# A nanobody against the strands and loops of PhnP

The site on PhnP, a phosphonate metabolism protein from Pseudomonadota, posed a problem of mixed chemistry. Its strands carried largely nonpolar side chains, while the neighbouring loops presented aspartates and an arginine. A binder had to cover the former without stripping water from the latter and leaving their charges unpaired. All structures and outcomes described here were computed from models of the interface, not measured.

Target sequence: MRLTLLGTGNAAQVPVYNCGCPACALARVNKHLRRGPCCALLECGASRWLIDAGLTDLAERFPPGALDGILLTHYHADHAQGLLHLRWGTGLRIPVLAPADPEGLADLHKHPGILDFSTTLDALQPVQLGDLRVTPLPLRHSRPTFGYLLEYGARRMAYLTDTVGLSPDTQAALHGTTINVLVLDCTHPPAEEQPRNHNDLTRALDIVRTLRPRRTVLTHIGHAFDAWLMRHHASGAAIPALPPGVTVGLDGDSIALHPDTAC

Starting nanobody: QVQLQESGGGLVQAGGSLRLSCAASGSGITVYKSGWYRQAPGKQRELLASIYKSGLMLYADSVKDRFTISRDNAKNTVYLQINSLKPEDTAVYYCNSEIIVNGRPLEDYWGQGTQVTVSS

Co-folded model of the target and the binder:
């Protein structure tokens, strides 16, 4: 099982349009620091599944037949807007598995084109994708939202975006589960009060302490969190580094889990 | 013309097993999705399992521990392995496939059905 983080930003991306903050300024001149809409490519054996479709260049990235299907976390535009172009393809069908959301995005459900929305995912009810078992995990967000528990052999990855905190149902479902890799929403720098829709670093680290994954990769990164990281690395102050096993993802980062090996 | 041919039905004792097959034939076909249904006398047709070209597999709760769907893409054939058969599994079993012919929009095709009879 391999997960490639194709996008690690939020709706505003990095750089934010016309933002002069140190993180955005640096990302304009260093392409490897830029953050597209949050999404990932999941490869398992010969199958390729896209997690979220906010990138606007999907047809260029994925020649016909290169994707077996799409898992949506939810229908916010930064997670689904690439489907508005992709649906106009011909000669194939692409299954889209998503939380039930009658609003969807724009007219996708009315004019789905080559996209097949006929399969509705139910919270905590696993589906089988070849040798991959996928369990939808309800998340705390302003739209109906699923994270995904991805099981391949004895290996487990939890993909938890978009969320603030952890829903009781998801916490119960993951209790006592060995999680080899946690991919987790961490949009904001540390805050005293819980943000409305996305984790700050304090809430993200609380989730890490609760779930005790072997490795954590933070994603859905906002420009303010990048700027906070720059200040703390540059200052040399006694500000705690990220805990061991917790890293901040970048666009293009790849995570591999082999079914017959521990982490 | 696209045709679906079911096979593998018959009479079997309770606790036995059968493997049903559904072969799609036709020029320029791509089978996107296939499903197995059954209809007992006096009952509505029920979906048992579906399989997509992608490898996505979906099962009805009533059969998820006893039935296994699979496909052979080279033969355009879908299989249903039915184990631990019970008299209440007696029905006509139907194959349905959603097929793309020469890049045209997909259409539904149905087989004629195969009888499965489970004796006690």

Residues were numbered sequentially along each chain, without an antibody numbering scheme. Each trial was built on and compared with the current lead, initially the starting nanobody.

## The CDR1 contact and the flank of CDR3

In trial 1, Y32D+L58I decreased predicted affinity. The nanobody's Y32, in CDR1, had rested against target R93, P95 and D116 and hydrogen-bonded to D116, while L58, in CDR2, had touched target T119. The variant could not be placed reliably. An aspartate facing D116 may have been repelled, but the two substitutions could not be separated.

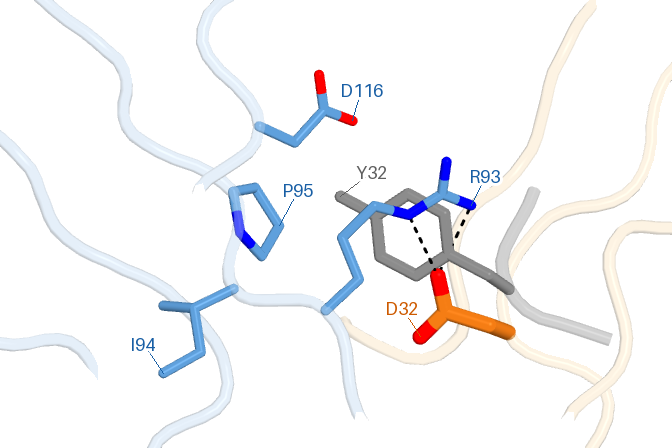
Y32D beside target R93, I94, P95 and D116, with the old side chain gray, the new one orange and target residues blue. Here and below, any dashes link polar atoms that lie close in one sampled model; the text follows the consensus of the predictions, so the two can differ.

Y32N, in trial 2, sent computed binding sharply down, again without a dependable pose. Asparagine is neutral, so repulsion was not needed for a loss here. It probably lacked the reach and broad face with which tyrosine had both covered P95 and bonded to D116.

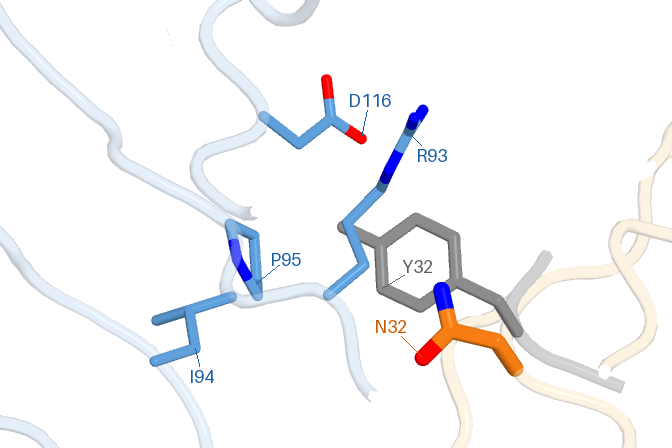
Y32N with target R93, I94, P95 and D116.

With P105D in trial 3, predicted affinity increased, and the variant became the current lead. Neither proline nor aspartate at this CDR3 position kept a stable contact with the target, so the contacts did not explain the gain.

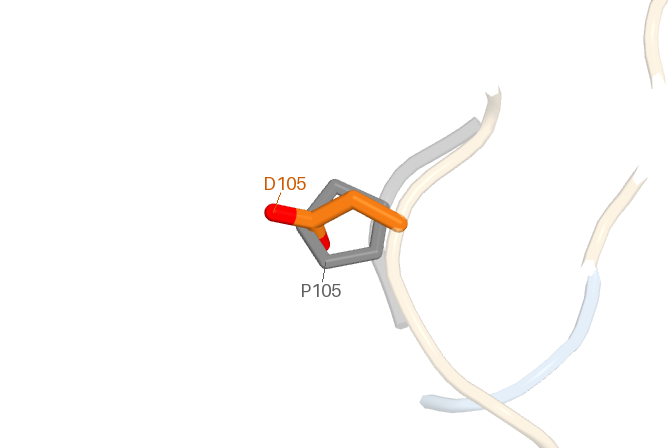
P105D, with no target residue near enough to be drawn.

## CDR2 along the target strands

Trial 4 introduced G55W, which underperformed badly in silico. The nanobody's G55 had made a main-chain hydrogen bond with target G130, and the tryptophan variant had no reliable placement. A rigid, bulky indole may have been hard to accommodate where the backbones met.

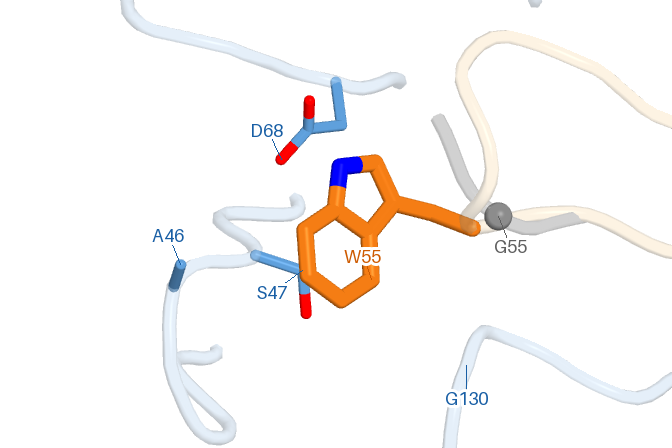
G55W near target A46, S47, D68 and G130.

G55R, in trial 5, left computed binding essentially unchanged and was not adopted. Arginine preserved the main-chain bond and added packing against target G130, while the nanobody's S54 lost contact with target W49. Position 55 thus appeared able to take a long, flexible side chain.

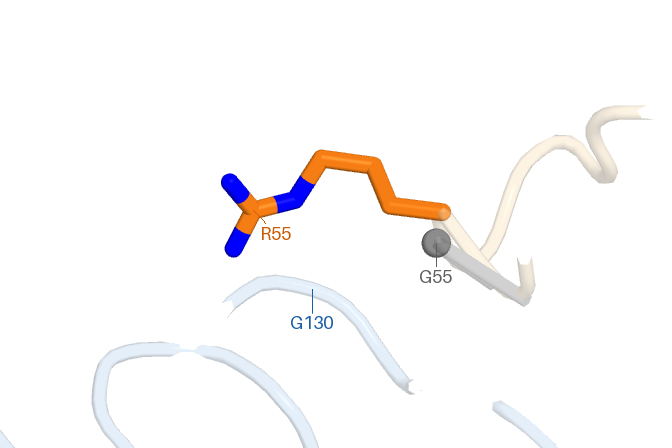
G55R beside target G130.

In trial 6, Y52F+S54G outperformed the current lead in silico and replaced it. Position 52 exchanged a hydrogen bond to target T119 for packing against P95. S54 had pressed on target W49 and D68, whereas glycine only grazed these and S47. Better nonpolar contact or relief of crowding could have helped, but neither substitution was tested alone.

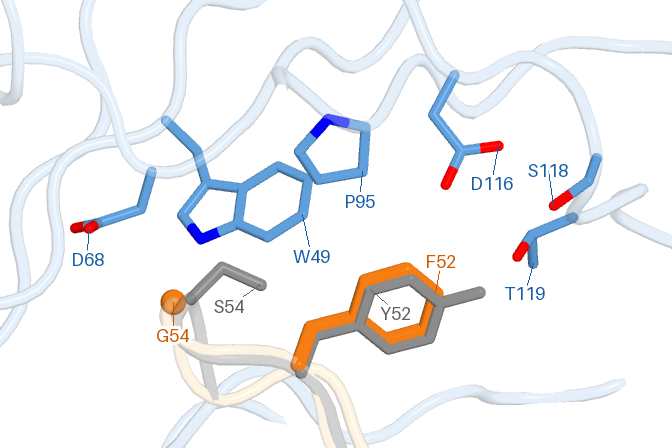
Y52F+S54G among target W49, D68, P95, D116, S118 and T119.

Predicted affinity fell steeply with G54L in trial 7. The glycine's light contact with target S47, W49 and D68 gave way to a complex that could not be modelled with confidence. There was probably too little room for a branched side chain.

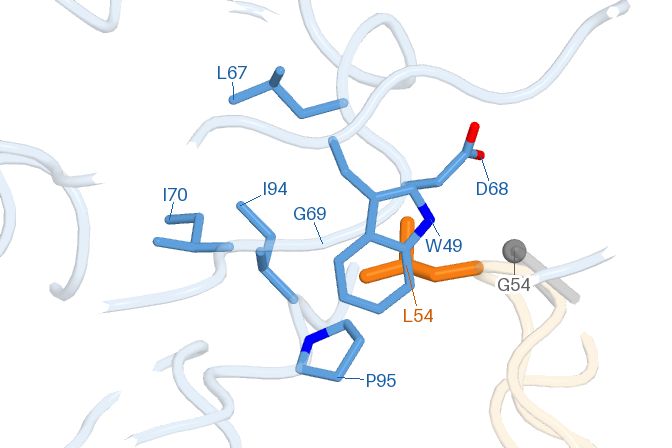
G54L laid onto the earlier design's pose, with target W49, L67, D68, G69, I70, I94 and P95.

Trial 8 combined F52L+G55N, and computed binding went down. Leucine still lay against target P95, and asparagine kept the main-chain bond to G130. These unchanged contacts gave no account of the loss, nor of which substitution caused it.

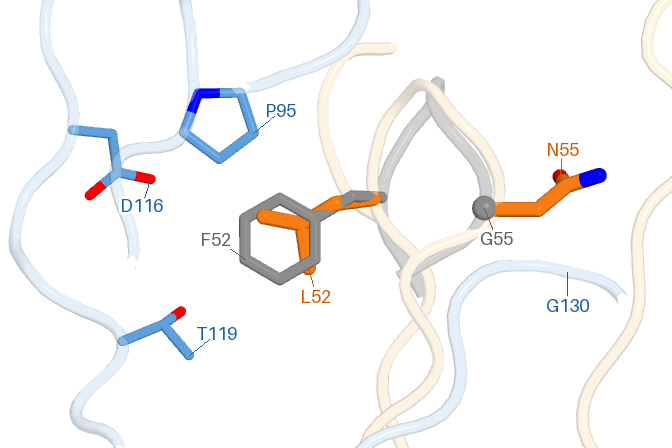
F52L+G55N with target P95, D116, T119 and G130.

G28S+F52T+G55R raised predicted affinity in trial 9 and became the current lead. Position 28, in CDR1, had no lasting target contact before or after, and T52 gave up the packing on target P95. R55 kept the main-chain bond, lay against G130 and now formed a salt bridge with target D131. Elsewhere, the nanobody's K33 gained a salt bridge to target D116 and a hydrogen bond to S118. Its L56 shifted from target V127 to T119, and its I100 lost contact with G91.

Pairing the target's aspartates plausibly contributed to the gain. However, G55R alone had made no difference in an earlier background, so the credit belonged to the combination.

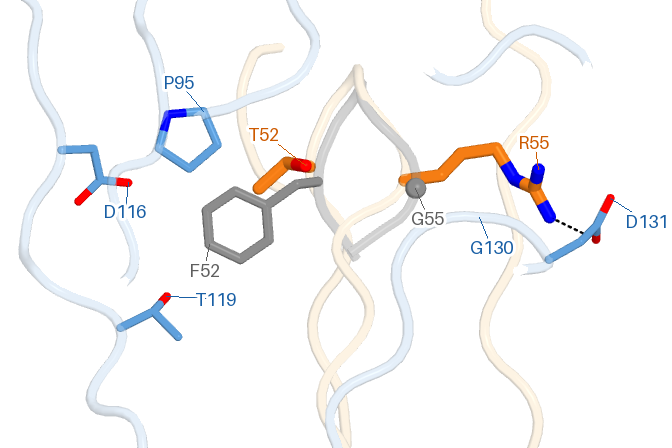
F52T and G55R with target P95, D116, T119, G130 and D131.

In trial 10, G54S+L58K caused a large decrease in predicted affinity. The restored serine packed against target D68 and hydrogen-bonded to its backbone, but lysine scarcely reached T119, where leucine had covered both T119 and V127. K33 lost its bonds to D116 and S118, and R55 its bridge to D131. A charge may have suited this partly nonpolar patch poorly, although the serine could have shared responsibility.

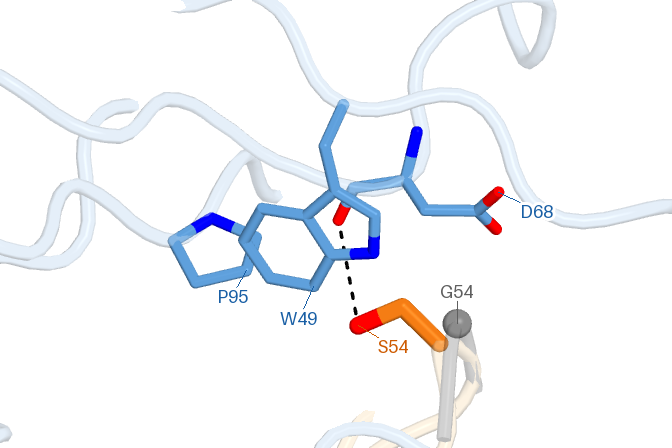
G54S with target W49, D68 and P95.

## The surface around D116 and T119

Y32L, in trial 11, underperformed the current lead by a wide margin in silico. Leucine retained the packing on target R93 but lost P95 and D116, including the hydrogen bond. K33 also let go of D116 and S118, and I100 of target L92. Hydrophobic bulk alone seemed unable to replace tyrosine.

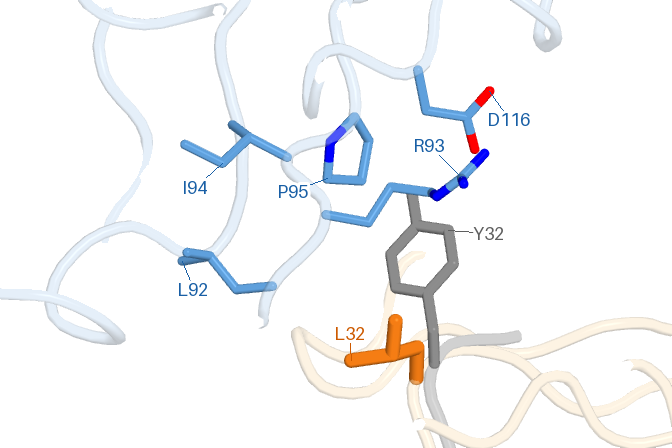
Y32L beside target L92, R93, I94, P95 and D116.

Computed binding also went down with Y32H in trial 12, though less severely. Histidine kept the contacts with target R93 and P95 and the hydrogen bond to D116, but no longer packed against D116. The nanobody's T52 gained contact with P95, while K33 lost its salt bridge and the nanobody's E98 came close to the like-charged D116. A smaller polar ring apparently reproduced only part of tyrosine's role.

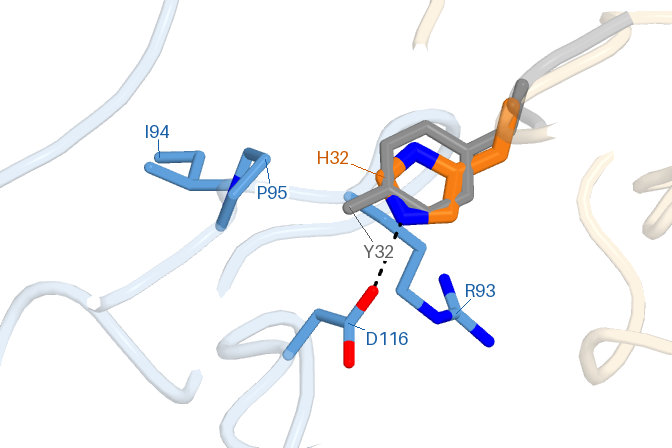
Y32H beside target R93, I94, P95 and D116.

For L58Y, in trial 13, predicted affinity decreased. Tyrosine held no persistent target contact where leucine had covered T119 and V127. Although I100 gained contact with target R93, K33 lost both D116 and S118. The larger ring presumably fitted this patch poorly and disturbed the binder's seating.

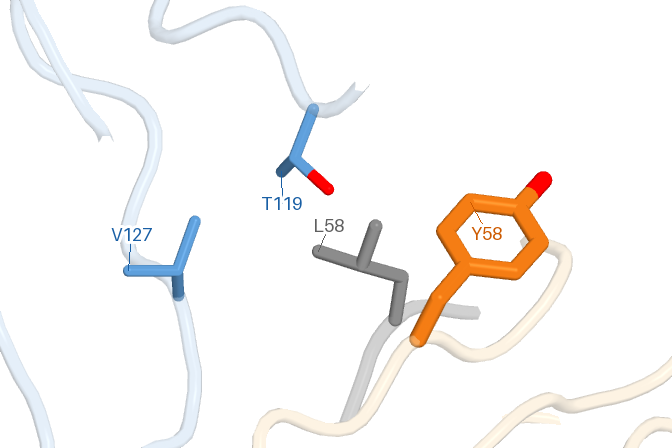
L58Y with target T119 and V127.

## The charged loop residues

L106D, in trial 14, left computed binding about level, and the current lead was retained. Like leucine, aspartate at this CDR3 position packed against target R93, and it added a salt bridge. The nanobody's E98 also paired with R93, and I100 regained target G91. The cost of removing water from these charges may have offset their attraction.

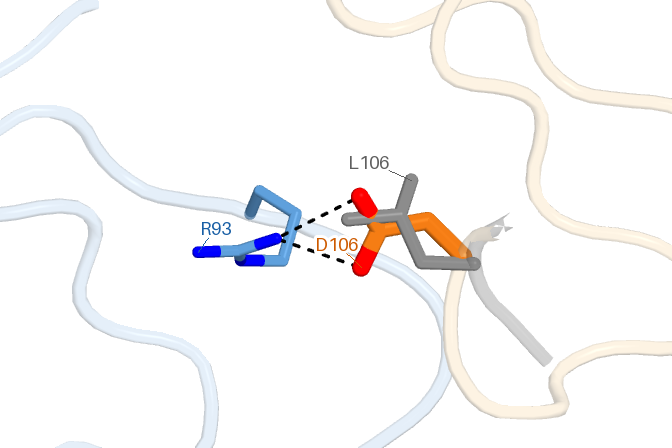
L106D beside target R93.

In trial 15, K33N+R55N+L106S lowered predicted affinity drastically, and no trustworthy pose emerged. The substitutions removed the positive charges that had paired with target D116 and D131, along with the leucine that had rested on R93. Loss of the salt bridges was a plausible cause, but individual contributions were unresolved.

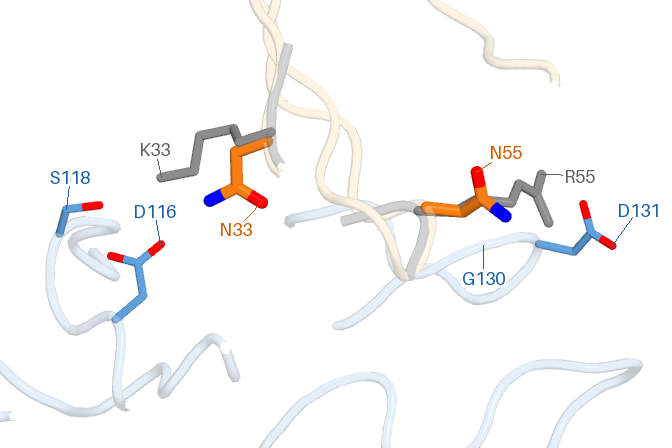
K33N and R55N laid onto the earlier design's pose, with target D116, S118, G130 and D131.

## What the site favored

The best design came from trial 9 and carried G28S+Y52T+S54G+G55R+P105D relative to the start. It far outperformed the starting nanobody in silico, and its interface was predicted with confidence.

Final nanobody: QVQLQESGGGLVQAGGSLRLSCAASGSSITVYKSGWYRQAPGKQRELLASITKGRLMLYADSVKDRFTISRDNAKNTVYLQINSLKPEDTAVYYCNSEIIVNGRDLEDYWGQGTQVTVSS

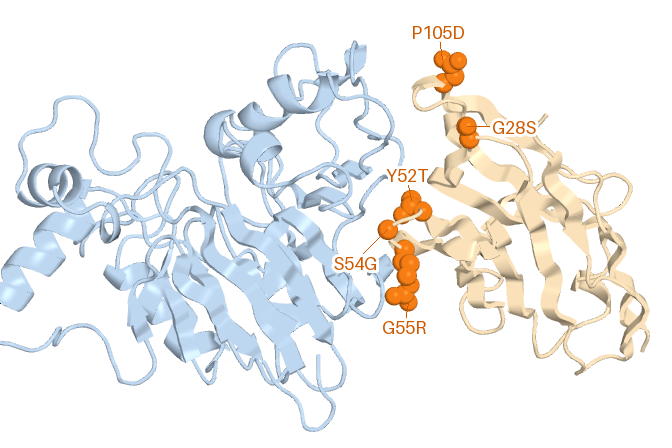
The whole final complex, with the target pale blue, the binder pale orange and side chains that differ from the start as orange spheres.

The predictions favored tyrosine at binder position 32, spanning target R93 and P95 while hydrogen-bonding to D116. They also favored designs in which K33 and R55 paired with target D116 and D131, although neither salt bridge was shown to help by itself.

Along the strands, the modelled interface rested on main-chain bonds from binder positions 55 and 57 to target G130 and Q128, and on aliphatic packing. L58 covered T119 and V127, while L56 met W49, P95, L97, T119 and L129. In CDR3, I100 lay against target L92, and L106 against R93. L56, M57 and I100 were never varied, so their alternatives remained unknown. Position 106 accepted leucine or aspartate, position 52 did not need a ring, and aspartate was preferred to proline at 105.

The predictions argued for keeping position 54 very small, and for avoiding tryptophan at 55, tyrosine and possibly lysine at 58, and any of the tested replacements for Y32.